# Antibody Fv substitutions against a Neisseria tetratricopeptide repeat protein

Target, a Neisseria tetratricopeptide repeat protein (possibly one domain of it): MKAPRYLGLMYLNGEGVAQNAQTAFAYFTQAAAAGDITGQYWLGYCYENGIGTAKDVTQAVQWYQKSAARGDHVSQPAINALNRLGVKAN

Starting Fv, with heavy and light chains each numbered sequentially: VH: EVQLVESGGGVVQPGRSLRLSCAASGFTFSDHSMHWVRQAPGKGPEWVAVIGRNGIETHSADSVKGRFTISRDNSFNTLYLQMNSLGPEDTAVYYCARHRRSRGLFAFGAPLDFWGQGTLVTVSS VL: QSVLTQPPSVSGAPGQRVTISCTGSSSNIGDDEYVHWYQQLPGRAPKLLIFDNNKRPSGVPDRFSGSKSGTSASLAITGLQTEDEAYYYCQSADSDTDLMVFGGGTKVTVL

Co-folded model of the target and the binder:
């Protein structure tokens, strides 16, 4: 569902609330677990950059690969991220 | 009254670095997320990066991720863009832009209500 | 290629009405997505002209108006004036990817 991802974005950017990396990470984790493809991209982004969590490129790649799996325009941010990291999409 | 003034552009060879600055005045700088947007000659704008109000949370376009770093200094009301490993595809006018909040919008859907005059970056061999 | 499609140019005589379309998909110009418009005079930076589909910032004349229907948005300029000769860009976000997206721009020529 999109609602957790939107809350994650609100806390990531301080939109109507104070910015909070840990809260953003928790909402992106919830979105990703629910199968939100863009939520999986944002969770990967948090791991890659250490946002609300310790930086972990292995986890970032795994979540980007899940987000990239459908292969349509919604997957494109994750596909781009994997290409930048020199890793094949699944 | 709101002013955003970019500086630091110029002509550089591929592979080189530049640092852009954006001086803000006429508003409370620390109350706004800030963006860099670039515009290649003859093209529409392309979003580059955003930084949150406190300077901790950032996000950048995948085309520049790992090469460009957005930052801010709220005590000097200044936004920065460090650009490394520049290539010809980075040739553009670079604008800093202020984030406006809108009903129902999240960070990437909000309008940019004030833009600076831009600074030209030309990457040429 | 731009995610949002605009005609490359439109023209009109002084005093006329011109419209500029901005066409996307349900993910970027759907019921829940807001469209913003920018005016860019020659040699100048873009300036916010219309936000949240149809709202004008302070200082923007009421001859500029915006609307949205389906997966399309429209900017209208009534009483066209020579100083309206500029490029006009639409902007939204993709609700599936969250990315900020812009149109390729429309040049308005005043005859």
């Amino acid at each position: 569902m999109k609602a957790p991802r939107y809350l994650g974005l609100m806390y990531l950017n301080g939109e109507g609330v104070a910015q909070n990396a840990q809260t953003a990470f928790a909402y992106f984790t919830q979105a990703a677990a629910a199968g939100d493809i863009t939520g999986q991209y944002w969770l990967g982004y948090c791991y890659e950059n250490g946002i609300g969590t310790a930086k972990d490129v292995t986890q970032a790649v795994q979540w980007y690969q899940k987000s990239a799996a459908r292969g349509d325009h919604v997957s494109q941010p994750a596909i781009n991220a994997l290409n930048r990291l020199g890793v094949k999409a699944n | 009254e709101v002013q955003l003034v970019e500086s630091g552009g110029g002509v550089v060879q591929p592979g080189r670095s530049l640092r852009l600055s954006c001086a803000a005045s006429g508003f409370t700088f620390s109350d706004h997320s800030m963006h860099w947007v670039r515009q290649a000659p003859g093209k529409g704008p392309e979003w580059v990066a955003v930084i949150g109000r406190n300077g901790i949370e950032t996000h950048s376009a995948d085309s520049v991720k790992g090469r460009f770093t957005i930052s801010r200094d709220n005590s000097f009301n200044t936004l920065y863009l460090q650009m490394n490993s520049l290539g010809p595809e980075d040739t553009a006018v670079y604008y800093c832009a202020r984030h406006r909040r809108s009903r129902g919008l999240f960070a990437f859907g909000a309008p940019l209500d004030f833009w600076g005059q831009g600074t030209l970056v030309t990457v040429s061999s | 290629q731009s995610v949002l499609t605009q005609p490359p140019s439109v023209s009109g005589a002084p005093g006329q009405r011109v419209t500029i379309s901005c066409t996307g998909s349900s993910s970027n110009i759907g019921d829940d997505e807001y469209v913003h418009w920018y005016q860019q005079l020659p040699g100048r930076a873009p300036k916010l002209l219309i936000f949240d589909n149809n709202k004008r910032p302070s200082g923007v004349p009421d001859r500029f108006s915006g609307s949205k229907s389906g997966t399309s948005a429209s900017l209208a300029i009534t009483g066209l004036q020579t100083e309206d000769e500029a490029y006009y860009y639409c902007q939204s976000a993709d609700s599936d990817t969250d990315l900020m997206v812009f149109g390729g721009g429309t040049k308005v020529t005043v005859l």

All structures and binding effects here come from computation, not experiment.

## Heavy S33A and G52R

This candidate ranks far lower than the starting design, which remains the baseline. Alanine in CDR-H1 removes the hydroxyl that hydrogen-bonds to the backbone of target N13, and arginine in CDR-H2 may crowd target Q19. No reliable pose emerges, so both explanations are inferences.

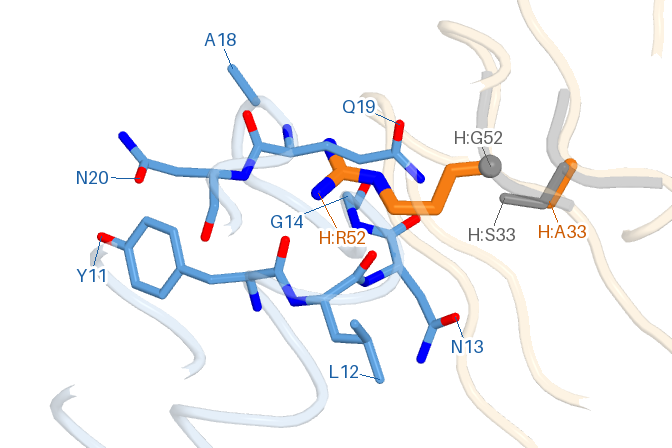
Heavy G52R and S33A overlaid on the baseline pose near target N13 and Q19, with old side chains gray, new ones orange and target residues blue. Here and below, any dashes link polar atoms that lie close in one sampled model; the text goes by what most predictions agree on, which may be fewer bonds.

## Heavy F106Y with light D94V, S95D and D98E

Predicted binding is much weaker. In the baseline, heavy F106 rests against target Y6, while light D98 in CDR-L3 forms a salt bridge with target R5 and a hydrogen bond with W42. Rearranging the loop's acids may spoil that geometry, but the candidate cannot be placed with confidence.

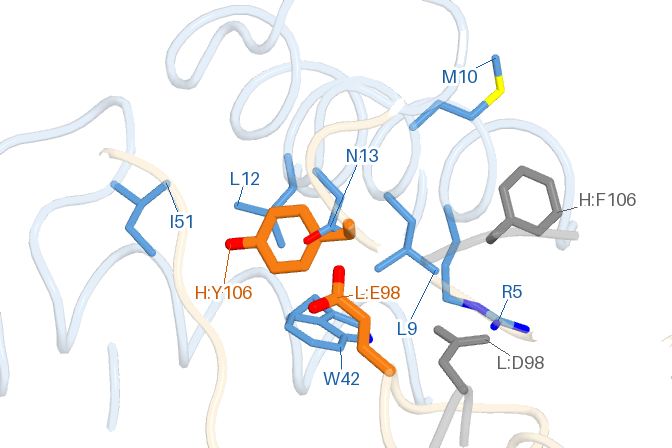
Heavy F106Y and light D98E overlaid on the baseline pose, with target R5, L9 and W42.

## Heavy T58V and R101I

The pair underperforms badly in silico. Heavy T58 bonds to target Y45 through its backbone, which valine could also do, and heavy R101 only grazes target E15. The old contacts do not explain the drop, and the new pose is uncertain.

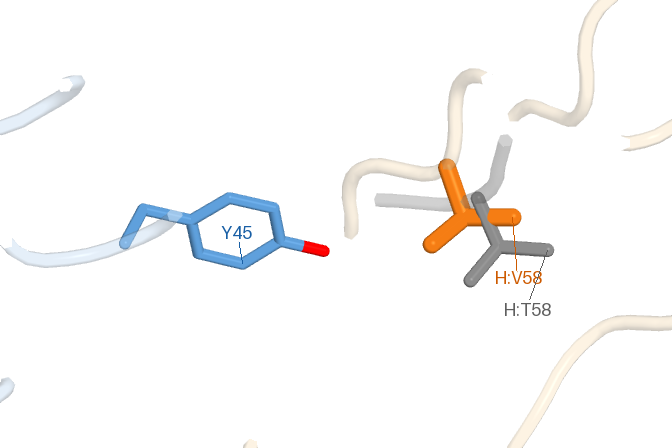
Heavy T58V overlaid on the baseline pose beside target Y45.

## Heavy R53P, N54V and F106N with light D96N

The modelled interaction gets far weaker, with no dependable pose. The substitutions remove side chains that hydrogen-bond to target V17 and Q19, the ring against target Y6, and the charge paired with target K2. No one loss can be singled out.

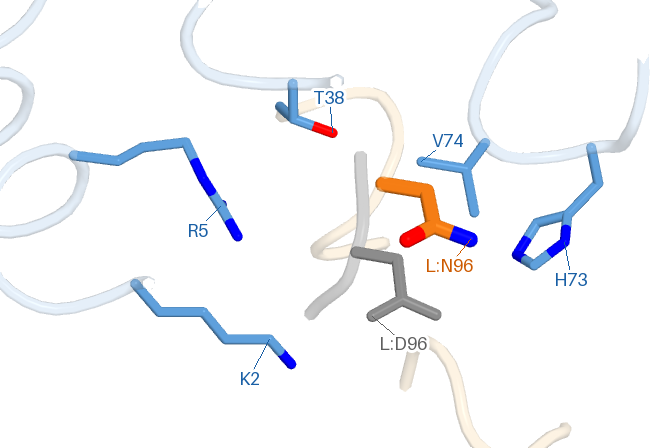
Light D96N overlaid on the baseline pose among target K2, T38 and V74.

## Heavy E57L and A107I

The modelled interface improves greatly, and this candidate becomes the baseline. Heavy L57 in CDR-H2 lies against target L12, plausibly a better partner for that nonpolar side chain than glutamate. Heavy I107 in CDR-H3 keeps alanine's contact with target N13 while offering more surface.

Nearby, heavy I56 gains contact with target L12, and heavy S33 and R53 form new hydrogen bonds to target N13 as those to V17 and Q19 disappear. Either substitution, or both, could drive the gain.

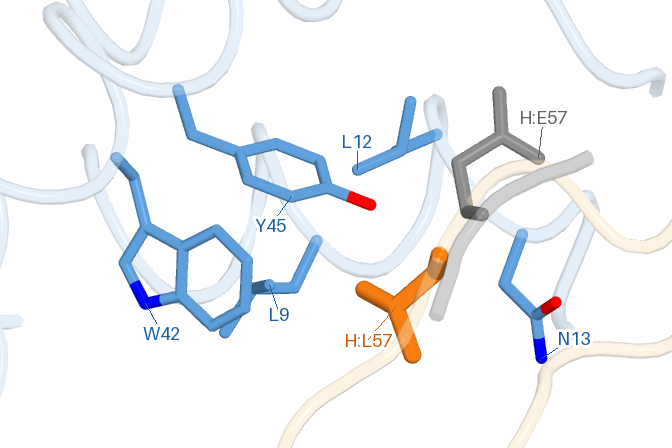
Heavy E57L near target L12, N13 and W42, with the old binder overlaid on the new pose.

## Heavy G52R and I107A with light S95I and D96I

This set ranks far below the new baseline. The light-chain isoleucines cannot keep the hydrogen bond and salt bridge to target K2, and heavy 107 shrinks beside target N13. Heavy R52 may again cause crowding, though there is no trustworthy pose to check.

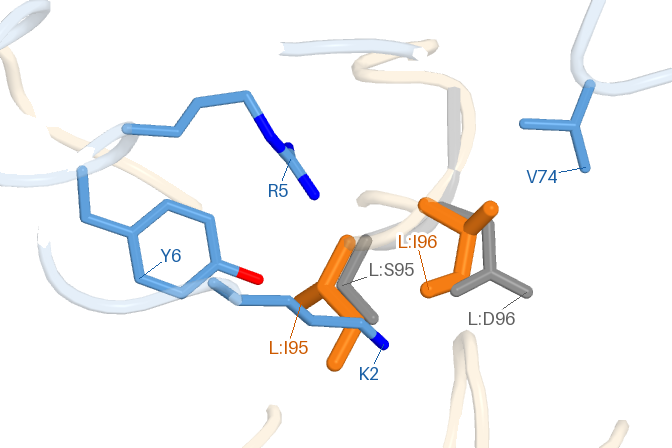
Light S95I and D96I overlaid on the baseline pose near target K2, R5 and V74.

## Heavy R53P and G104N

Predicted binding is essentially unchanged, and the baseline stays. Proline trades hydrogen bonds to target N13 and G14 for simple contact with N13, while heavy N104 finds no steady partner. Those bonds appear dispensable, or are offset by a new one between heavy H99 and target E15.

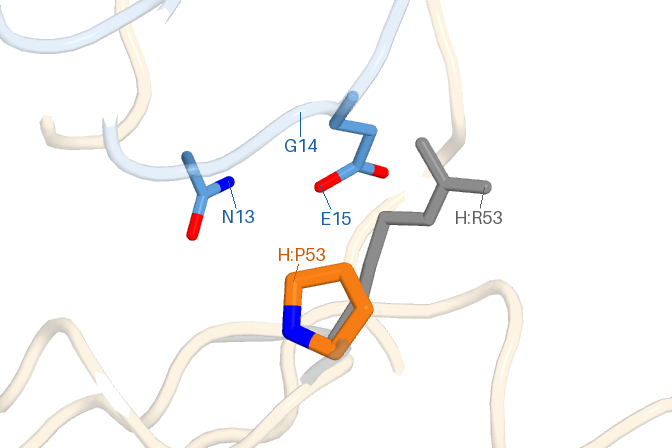
Heavy R53P beside target N13, G14 and E15.

## Heavy H59F with light D96I

The modelled interface deteriorates sharply. Heavy H59 nestles among target Y41, W42 and P77, whereas phenylalanine keeps only W42, and neighboring heavy T58 loses its hydrogen bonds to target Y45. Light I96 gives up both the salt bridge to target K2 and the backbone bond to T38. Damage at either site could account for the result.

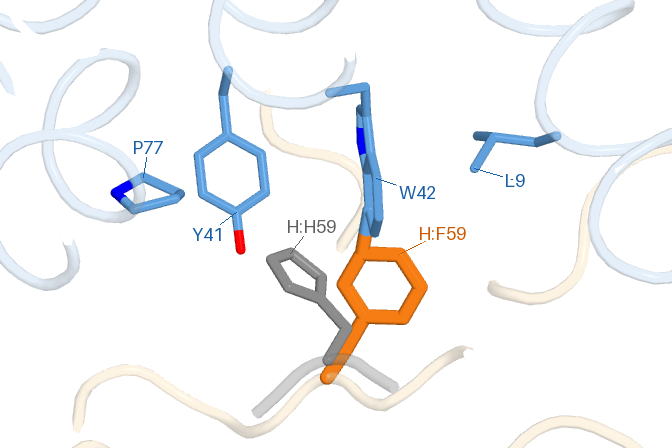
Heavy H59F with target Y41, W42 and P77.

## Heavy R53S, I56L and F106L with light D96H

The candidate ranks about level with the baseline and is not kept. Backbone hydrogen bonds to target N13, Y45 and T38 survive, and the leucines maintain contact with target L12 and Y6. Light H96 loses the salt bridge to target K2, but light D31 forms one, which may compensate.

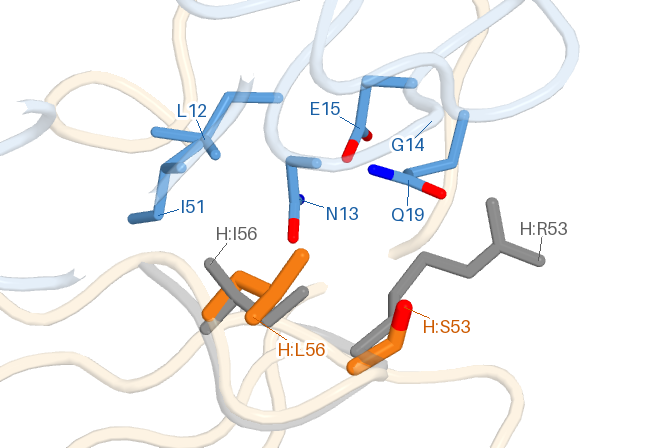
Heavy I56L and R53S near target L12, N13, G14 and I51.

## Heavy G109D with light L99F

Predicted binding is stronger, and both substitutions enter the baseline. Light L99 has no stable target contact, but phenylalanine reaches target Q76 and P77, and aromatic rings often sit well against proline. Heavy I107 also gains contact with target L9 and E15. Heavy 109 has no steady partner before or after, so any contribution from it is probably indirect.

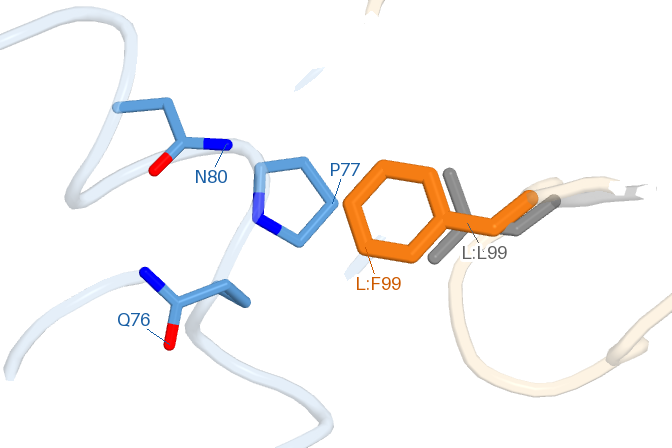
Light L99F beside target Q76, P77 and N80.

## Heavy N54K and R101G with light S95R and D96G

This combination heavily underperforms the baseline in silico. The glycines remove salt bridges from heavy 101 to target E15 and from light 96 to target K2. Light R95 loses serine's hydrogen bond to K2 and brings positive charge near target R5, while heavy K54 only brushes target Q19. Poorer charge pairing is a likely cause.

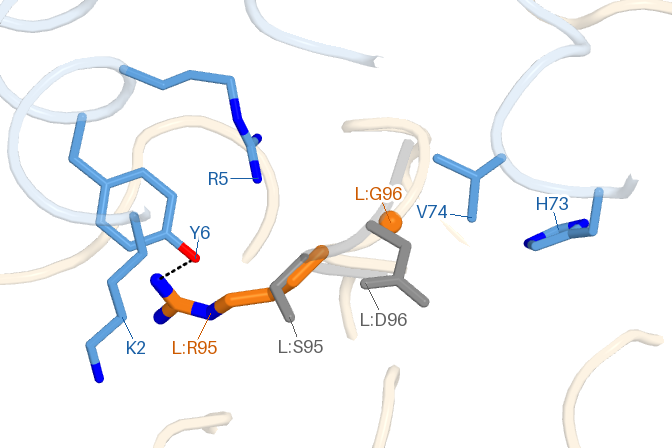
Light D96G and S95R with target K2, R5, Y6 and H73.

## Heavy D31S, N54L and F106R with light E33N

The modelled interaction gets stronger, and all four are carried forward. Heavy L54 makes fuller contact with target Q19 than asparagine does, heavy R106 still lies against target Y6, and heavy S102 gains a backbone bond to target E15. Heavy 31 and light 33 have no persistent target contacts in either form, leaving their role unexplained.

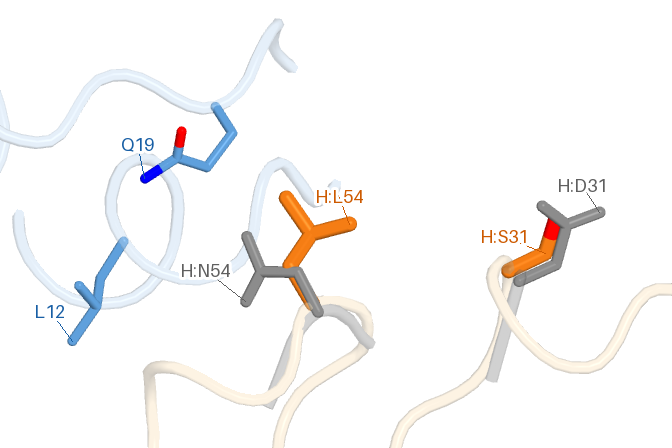
Heavy N54L and D31S, with target L12 and Q19.

## Heavy G52D and L54T

The pair ranks far lower. Both new side chains hydrogen-bond to target Q19, yet heavy R53 loses its backbone bond to target N13. Together with the G52R candidates, this suggests that CDR-H2 needs glycine's small size or flexibility, although heavy 52 is never changed alone.

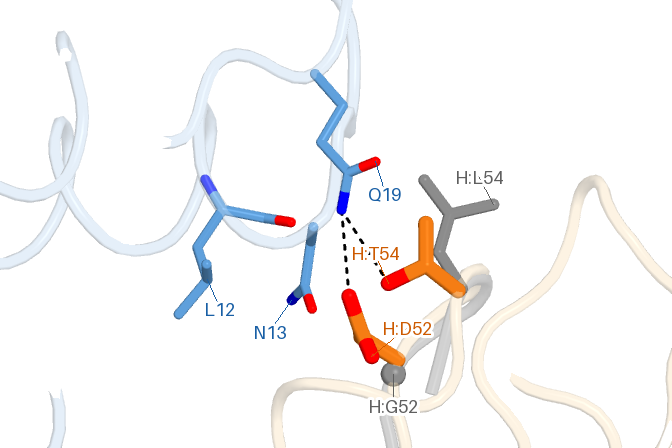
Heavy G52D and L54T near target L12, N13 and Q19.

## Heavy I107A with light S95E

Predicted binding is weaker. Light E95 gains a salt bridge to target K2, but light D31 loses its own, so the net benefit may be small. Heavy A107 gives up isoleucine's contacts with target L9, M10, N13 and E15, the likelier source of the decline.

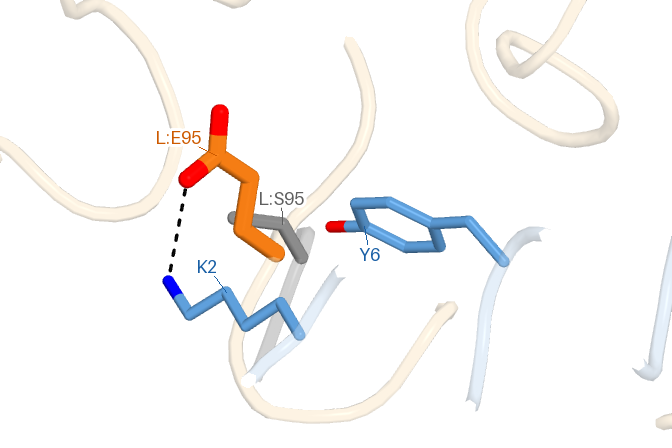
Light S95E beside target K2 and Y6.

## Light D98Y and F99Y

The modelled interface deteriorates, so the baseline stands. Light Y98 touches target Y6, L9 and T38, but reduces the salt bridge with R5 to a hydrogen bond and loses the bond to W42. Light Y99 keeps the ring's contacts and adds a bond to target N80. The additions apparently cannot make up for the lost aspartate.

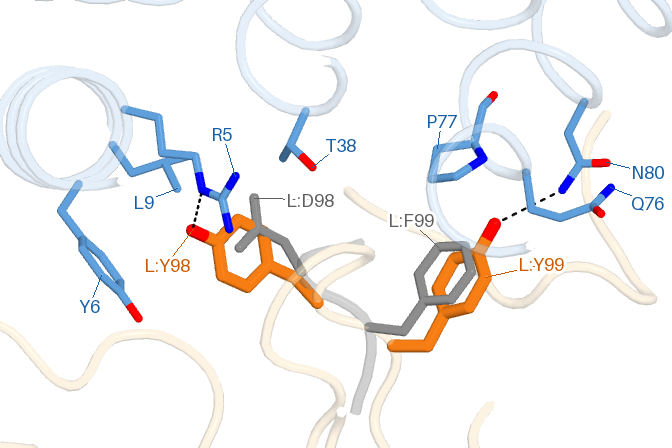
Light D98Y and F99Y with target R5, T38, P77 and N80.

## The resulting design and what the target favors

The best design carries heavy D31S, N54L, E57L, F106R, A107I and G109D with light E33N and L99F. It ranks far higher than the start, and its interface is predicted with confidence.

Final sequence: VH: EVQLVESGGGVVQPGRSLRLSCAASGFTFSSHSMHWVRQAPGKGPEWVAVIGRLGILTHSADSVKGRFTISRDNSFNTLYLQMNSLGPEDTAVYYCARHRRSRGLRIFDAPLDFWGQGTLVTVSS VL: QSVLTQPPSVSGAPGQRVTISCTGSSSNIGDDNYVHWYQQLPGRAPKLLIFDNNKRPSGVPDRFSGSKSGTSASLAITGLQTEDEAYYYCQSADSDTDFMVFGGGTKVTVL

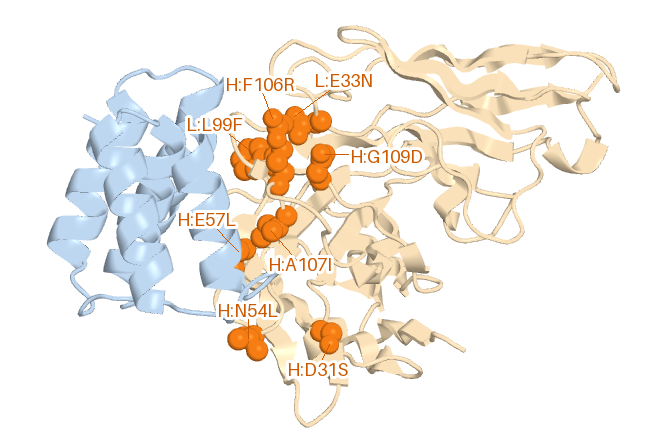
The final complex, with the target pale blue, the binder pale orange and side chains that differ from the start as orange spheres.

The predictions favor nonpolar side chains against the target's helices: leucine at heavy 57 for target L12 and W42, isoleucine at heavy 107 for target L9 and M10, and phenylalanine at light 99 for target Q76 and P77. They also favor keeping heavy S33 bonded to target N13, heavy T58 bonded to target Y45, and heavy H59 against target Y41 and W42.

Target K2 and R5 appear to want acidic partners, with aspartate at light 98 for R5 and at light 96 or 31 for K2. Heavy 53 and 106 accept varied side chains in some combinations.

Because the substitutions come in groups, each preference is an inference. The predictions argue against adding a side chain at heavy 52, shrinking heavy 107, replacing light D98 or stripping CDR-L3 of negative charge without compensation, even when the replacement makes new contacts.